# An antibody Fv against the helical face of PurS

The surface this binder covers is a mostly helical patch, rich in acidic side chains and arginines, with a leucine and a loop proline offering nonpolar footholds. It belongs to the phosphoribosylformylglycinamidine synthase subunit PurS of an unclassified Synechococcus.

Target sequence: MPRYQARVLVNLRSSVLDPAGEATRSAAFRLGVDGVSKLRIGKAVELELEAPDEDEARRRLELLSDRLLANPVIENWTLELQQA

The binder is an antibody Fv with a heavy chain (HC) and a light chain (LC).

Starting design: VH: EVQLQESGPSLVKPSQTLSLTCSVTGDSVALSIWSWIRKFPGNKLEYMGYIRPSGITDYHPSLKSRISITRDTSKNQYYLQLNSVTTEDTATYYCARRYSYYWGQGTSVTVSS VL: DIVLTQSPATLSVTPGDSVSLSCRASQSVSNLLHWYQQKSHESPRLLIKYATTLHSGIPSRFSGSGSGTDFTLSINSVETEDFGMYFCQQSFGKLPTFGGGTKLEIK

Binder residues carry an HC or LC label, and numbering runs sequentially along each chain. All structures and binding outcomes here come from computation, and none is measured. Each candidate is made from the current lead, initially the starting design, and compared with it.

## The heavy-chain loops and the light-chain framework

Q: HC Pro53, in CDR-H2, rests against target Leu63, Asp66 and Arg67, while HC Ile56 lies against target Pro72. What does HC p.Pro53Val/p.Ile56Met do?

A: The candidate scores below the current lead and is dropped. Its placement on the target is uncertain. Losing proline's ring may loosen the loop, but the effects of the two replacements cannot be separated.

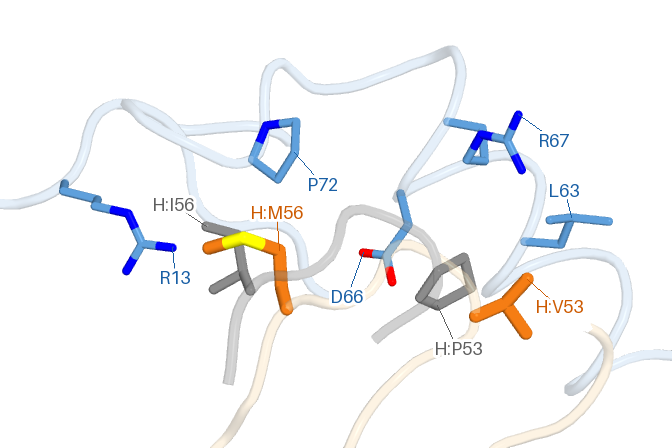
HC p.Pro53Val/p.Ile56Met, with old side chains in gray, new ones in orange, and target Arg13, Leu63, Asp66, Arg67 and Pro72 in blue. Throughout, dashed lines are the polar contacts of just the one model drawn; the text counts only contacts that most of the models share.

Q: LC Lys49, a framework residue, sits against target Asp55 and forms a salt bridge with it. How does LC p.Lys49Tyr fare?

A: Computed binding goes down sharply, and no reliable bound arrangement emerges. A neutral, bulky ring cannot supply lysine's positive charge, which probably matters beside this aspartate. Lysine stays.

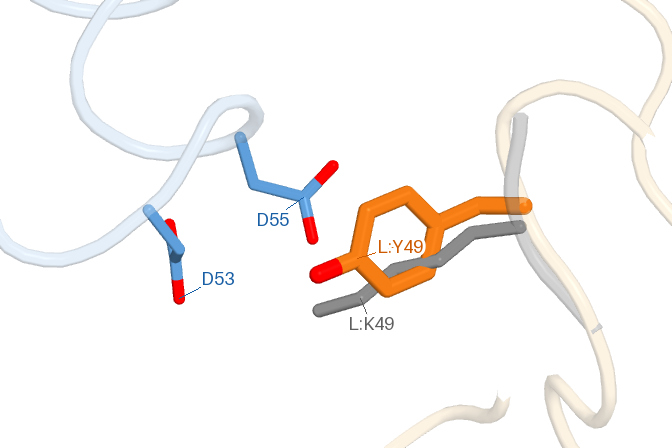
LC p.Lys49Tyr laid onto the earlier design's pose, with target Asp53 and Asp55.

Q: HC Ser32, in CDR-H1, hydrogen-bonds to target Arg59. What follows from HC p.Ser32Arg?

A: Predicted affinity is much lower, so serine is retained. The complex cannot be modelled with confidence, but a long cationic side chain would plausibly crowd and repel the target arginine.

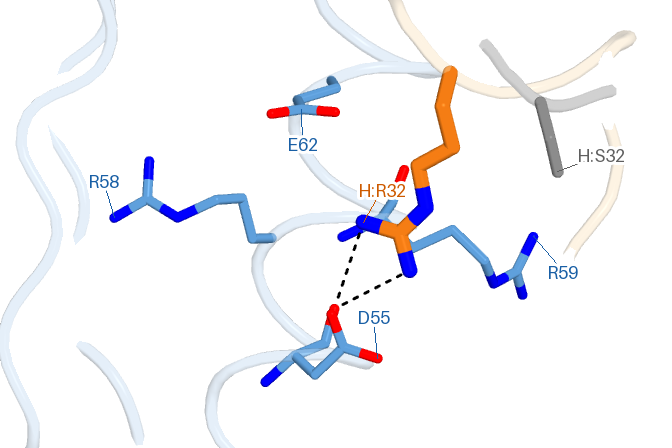
HC p.Ser32Arg with target Asp55, Arg58, Arg59 and Glu62.

Q: HC Ser54, in CDR-H2, makes backbone and side-chain hydrogen bonds to target Asp66 and nestles against target Pro72. What is the effect of HC p.Ser54Thr?

A: The replacement is predicted to be very harmful and is discarded. No dependable binding geometry is found. Threonine keeps a hydroxyl, so its added methyl group may be too much for the space or may turn the hydroxyl away from the aspartate.

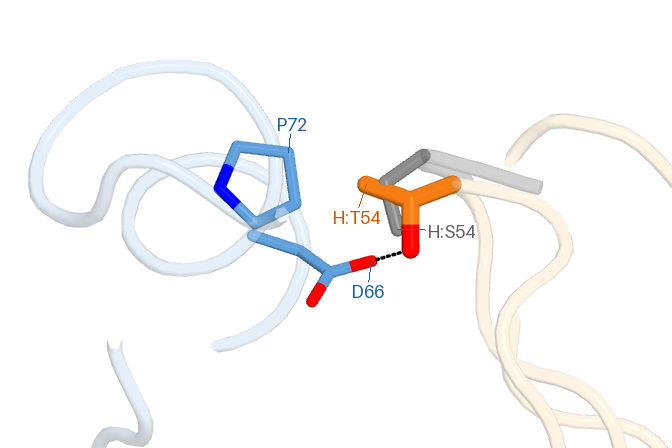
HC p.Ser54Thr with target Asp66 and Pro72.

Q: HC Ala30, in CDR-H1, has no consistent contact with the target. How does HC p.Ala30Ser compare?

A: It scores about level with the current lead, which stays in place. The serine only grazes target Leu63 and Arg67, apparently too lightly for its hydroxyl to add anything.

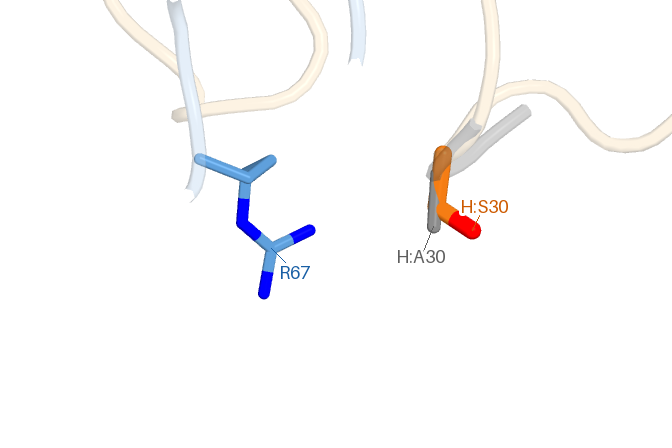
HC p.Ala30Ser with target Arg67.

Q: HC Ser54 bonds to target Asp66 and touches Pro72, while HC Arg97, in CDR-H3, lies against the like-charged target Arg59. What happens with HC p.Ser54Arg/p.Arg97Phe?

A: This candidate scores far below the current lead and is set aside, with its position on the target unresolved. Arginine may be too large for the serine's site, outweighing any relief of repulsion in CDR-H3, though either replacement could be responsible.

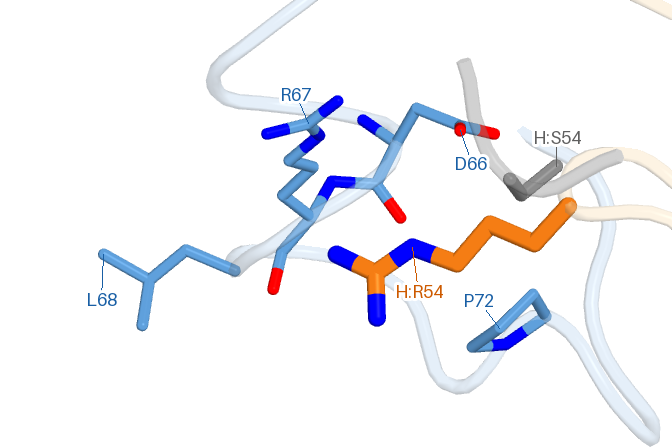
HC p.Ser54Arg with target Asp66, Arg67, Leu68 and Pro72.

Q: HC Tyr99, in CDR-H3, leans on target Arg58 and Glu62 and hydrogen-bonds to the glutamate. What does HC p.Tyr99Asp bring?

A: Computed binding goes down steeply, and tyrosine is kept. The new contacts cannot be read reliably. Aspartate gives up the broad ring and would put a negative charge near target Glu62, both likely costs.

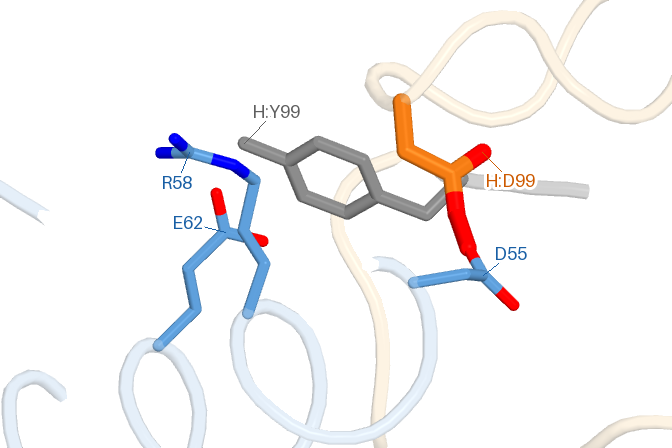
HC p.Tyr99Asp with target Asp55, Arg58 and Glu62.

## The rim of the interface

Q: LC Asn31, in CDR-L1, just brushes target Glu54. How does LC p.Asn31Tyr fare?

A: Predicted affinity is higher, and this candidate becomes the current lead. The tyrosine lies along target Glu54 and hydrogen-bonds to it and to target Arg58. Its length probably lets it reach polar partners that asparagine falls short of.

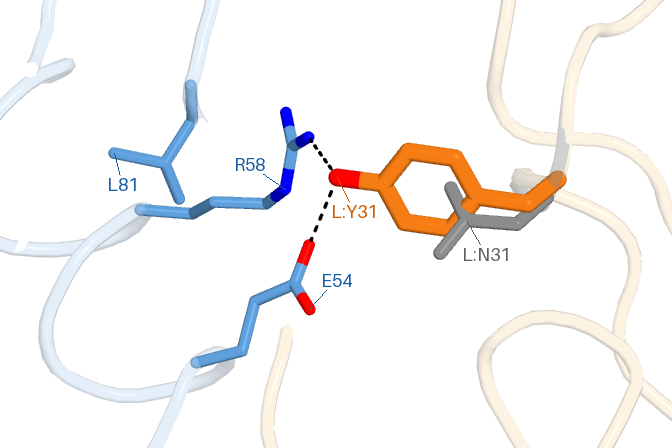
LC p.Asn31Tyr with target Glu54, Arg58 and Leu81.

Q: HC Thr57, in CDR-H2, makes no lasting contact with the target. What is the effect of HC p.Thr57Ser?

A: The replacement is predicted to be helpful and joins LC Tyr31 in the current lead. Serine, a methyl group smaller, does not engage the target either, so the contacts do not explain the gain.

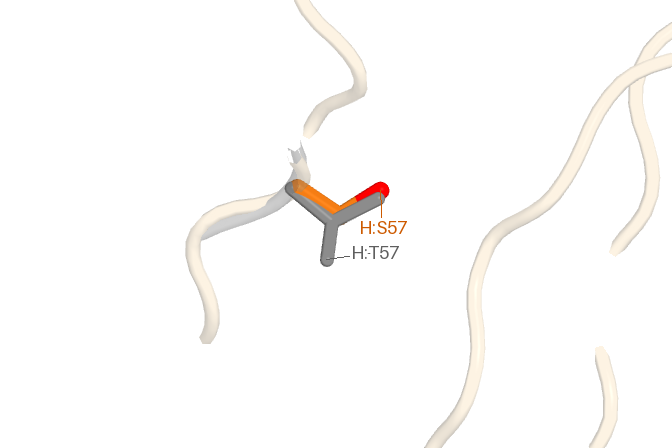
HC p.Thr57Ser, with no target residue near enough to be drawn.

Q: HC Val29, in CDR-H1, has no stable target contact, and HC Tyr101, in CDR-H3, now only skims target Asp55. What follows from HC p.Val29Ile/p.Tyr101Gly?

A: Computed binding goes up, and both replacements pass into the current lead. Neither new residue holds a contact with the target. Elsewhere, HC Asp27 gains a salt bridge to target Arg59, HC Arg97 settles against that same arginine, and HC Tyr99 gains contact with target Asp55. The loops may be seating themselves differently, though neither replacement can be credited alone.

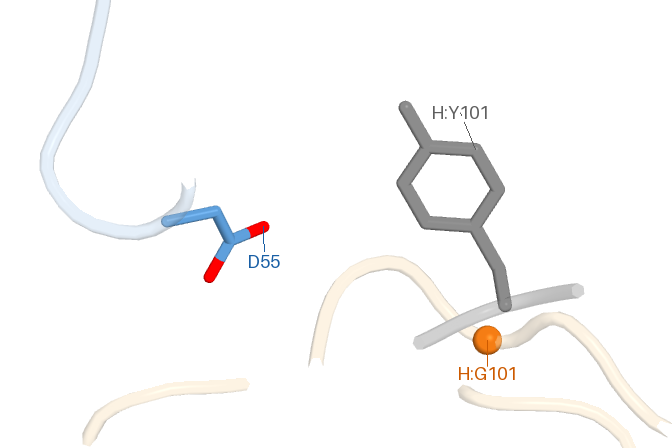
HC p.Tyr101Gly with target Asp55.

Q: HC Ile56, in CDR-H2, rests on target Pro72. How does HC p.Ile56Leu compare?

A: Predicted affinity is about the same, and the current lead keeps isoleucine. Leucine covers the same proline, suggesting that either aliphatic shape serves. A salt bridge also appears between HC Arg98 and target Glu62, without a net benefit.

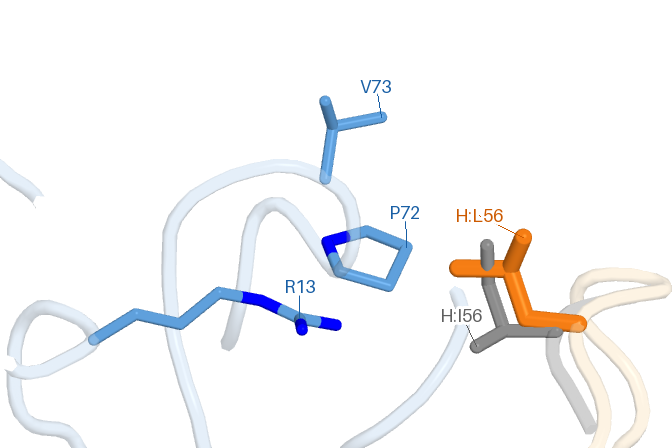
HC p.Ile56Leu with target Arg13, Pro72 and Val73.

Q: LC Leu32, in CDR-L1, makes glancing contact with target Glu54 and Arg58. What does LC p.Leu32Pro do?

A: It scores below the current lead and is not adopted. Proline keeps only a faint contact with target Arg58. Since it restricts the backbone and lacks an amide hydrogen, it may distort the loop that presents LC Tyr31.

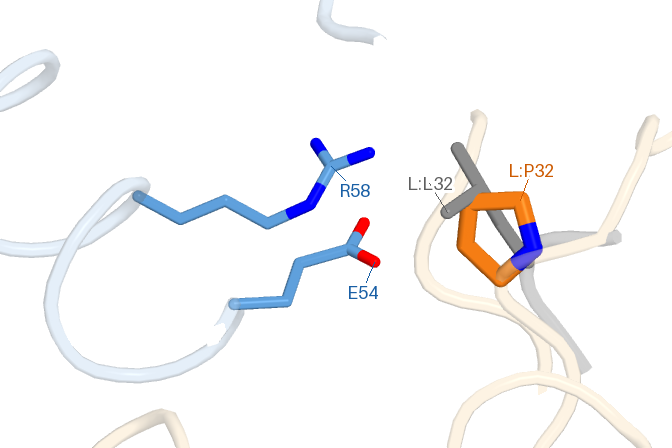
LC p.Leu32Pro with target Glu54 and Arg58.

## CDR-H2 and CDR-H3 along the helix

Q: HC Pro53 fits against target Leu63, Asp66 and Arg67. What happens with HC p.Pro53Lys?

A: Predicted affinity is far lower, and proline stays. There is no trustworthy model of this complex. Although lysine could in principle pair with target Asp66, it would sit near Arg67 too, and the site probably favors a compact, rigid ring. That reading also fits the earlier candidate carrying valine here.

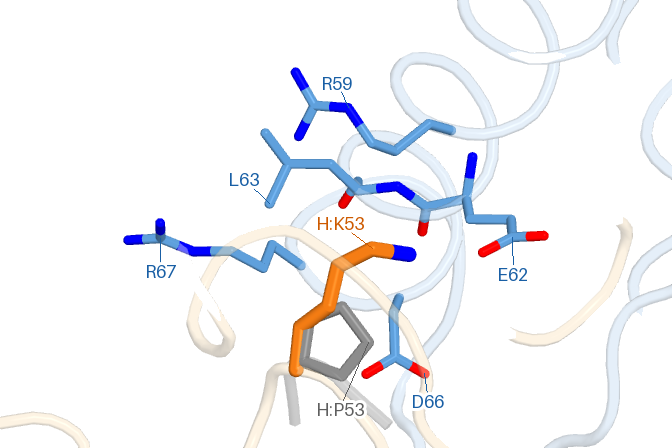
HC p.Pro53Lys with target Arg59, Glu62, Leu63, Asp66 and Arg67.

Q: In the current lead, HC Ser100 of CDR-H3 hydrogen-bonds to target Asp55. How does HC p.Ser100Gly fare?

A: The replacement is predicted to be harmless, but it brings no clear gain and is not carried forward. Glycine loses the bond and barely reaches the aspartate. The bond may be dispensable because LC Lys49 and LC Tyr50 already engage target Asp55.

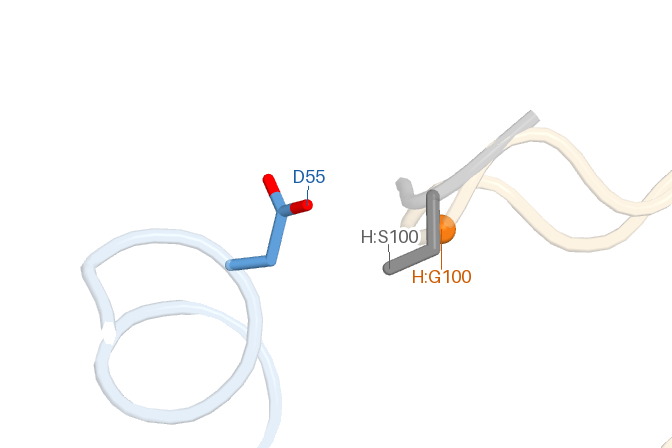
HC p.Ser100Gly with target Asp55.

Q: HC Tyr99 now lies across target Asp55, Arg58, Arg59 and Glu62, still hydrogen-bonding to the glutamate. What is the effect of HC p.Tyr99Phe?

A: Computed binding goes down, so the current lead stands. Phenylalanine merely brushes target Asp55, and HC Ser100 loses its bond to that residue. A new salt bridge from HC Arg98 to target Glu62 does not make up the difference. The hydroxyl seems to anchor the ring against the helix, a job that neither phenylalanine nor aspartate can do.

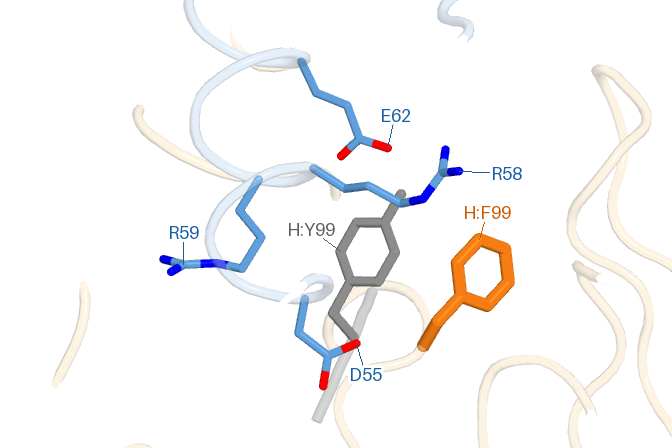
HC p.Tyr99Phe with target Asp55, Arg58, Arg59 and Glu62.

Q: HC Ser54 continues to hydrogen-bond to target Asp66 and to touch Pro72. What does HC p.Ser54Asn bring?

A: The candidate scores far below the current lead and is rejected. Asparagine touches both target residues but loses the hydrogen bonds to Asp66. HC Ala30 gains a backbone hydrogen bond to target Arg67, and HC Arg52 is no longer close to the like-charged target Arg13, yet these shifts do not compensate. Together with the threonine and arginine candidates, this suggests that bonding to the aspartate requires serine's small size and exact geometry.

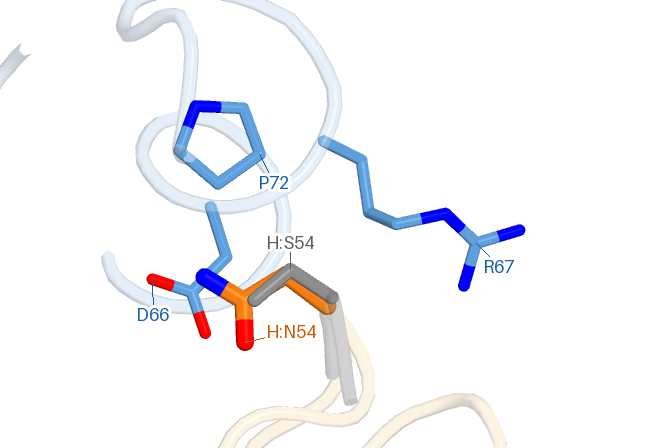
HC p.Ser54Asn with target Asp66, Arg67 and Pro72.

Q: HC Pro53 contacts target Leu63, Asp66 and Arg67, and HC Arg97 lies against target Arg59 despite their shared charge. What follows from HC p.Pro53Gly/p.Arg97Lys?

A: The pair is predicted to be strongly harmful and is not kept. How the Fv would sit is unclear. Glycine removes proline's contact surface and rigidity, while lysine keeps the charge but lacks arginine's flat guanidinium group. Either loss could contribute.

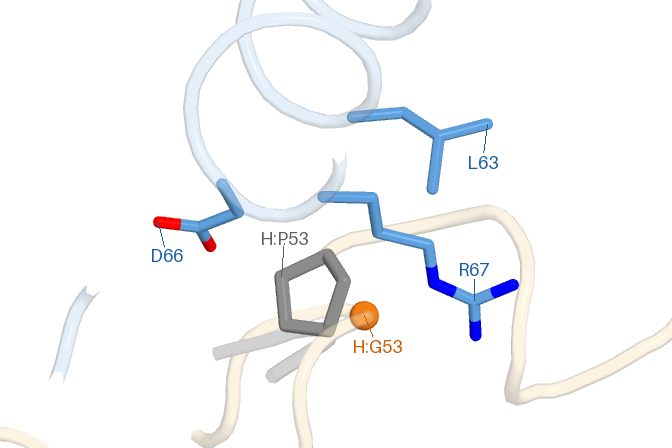
HC p.Pro53Gly with target Leu63, Asp66 and Arg67.

## The whole interface

The best design overall combines HC p.Val29Ile/p.Thr57Ser/p.Tyr101Gly with LC p.Asn31Tyr. It scores far above the starting design, and its interface is modelled with confidence.

Final design: VH: EVQLQESGPSLVKPSQTLSLTCSVTGDSIALSIWSWIRKFPGNKLEYMGYIRPSGISDYHPSLKSRISITRDTSKNQYYLQLNSVTTEDTATYYCARRYSGYWGQGTSVTVSS VL: DIVLTQSPATLSVTPGDSVSLSCRASQSVSYLLHWYQQKSHESPRLLIKYATTLHSGIPSRFSGSGSGTDFTLSINSVETEDFGMYFCQQSFGKLPTFGGGTKLEIK

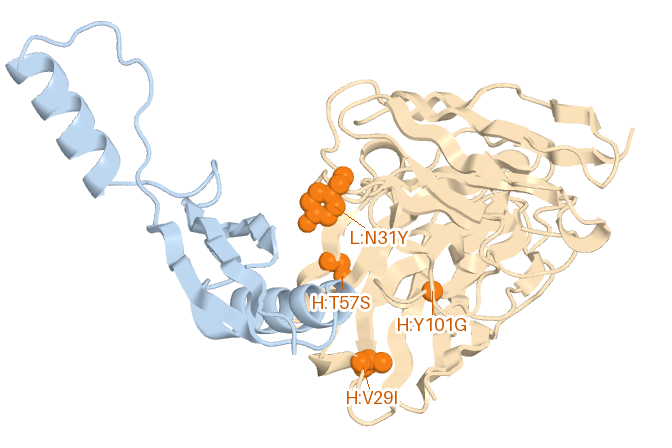
The whole final complex, with the target in pale blue, the binder in pale orange, and side chains that differ from the start as orange spheres.

Around target Leu63, Asp66, Arg67 and Pro72, the predictions favor a compact CDR-H2, with a rigid proline at HC 53 and a small hydrogen-bonding serine at HC 54. HC Arg52 adds a salt bridge to target Asp66 and HC Leu31 covers target Leu63, though neither is tested by replacement. At HC 56, isoleucine and leucine serve about equally well.

Along the charged stretch from target Glu54 to Glu62, they favor tyrosines that combine surface contact with hydrogen bonding, at HC 99 and LC 31. They also favor a positive lysine at LC 49 opposite target Asp55 and a small polar serine at HC 32 beside target Arg59. HC Ile29 and HC Gly101 are supported only as a pair, and HC Ser57 is favored for reasons the contacts leave open. HC Arg97 changes only alongside other residues, so its own role is unsettled.

The predictions argue against enlarging HC Ser54, replacing HC Pro53, removing the hydroxyl of HC Tyr99, giving up the salt bridge of LC Lys49, or putting proline at LC 32. They also disfavor an arginine at HC 32 or an aspartate at HC 99, each facing a target residue of the same charge. The computed gains come from positions with little or no target contact, while the central contacts stay intact.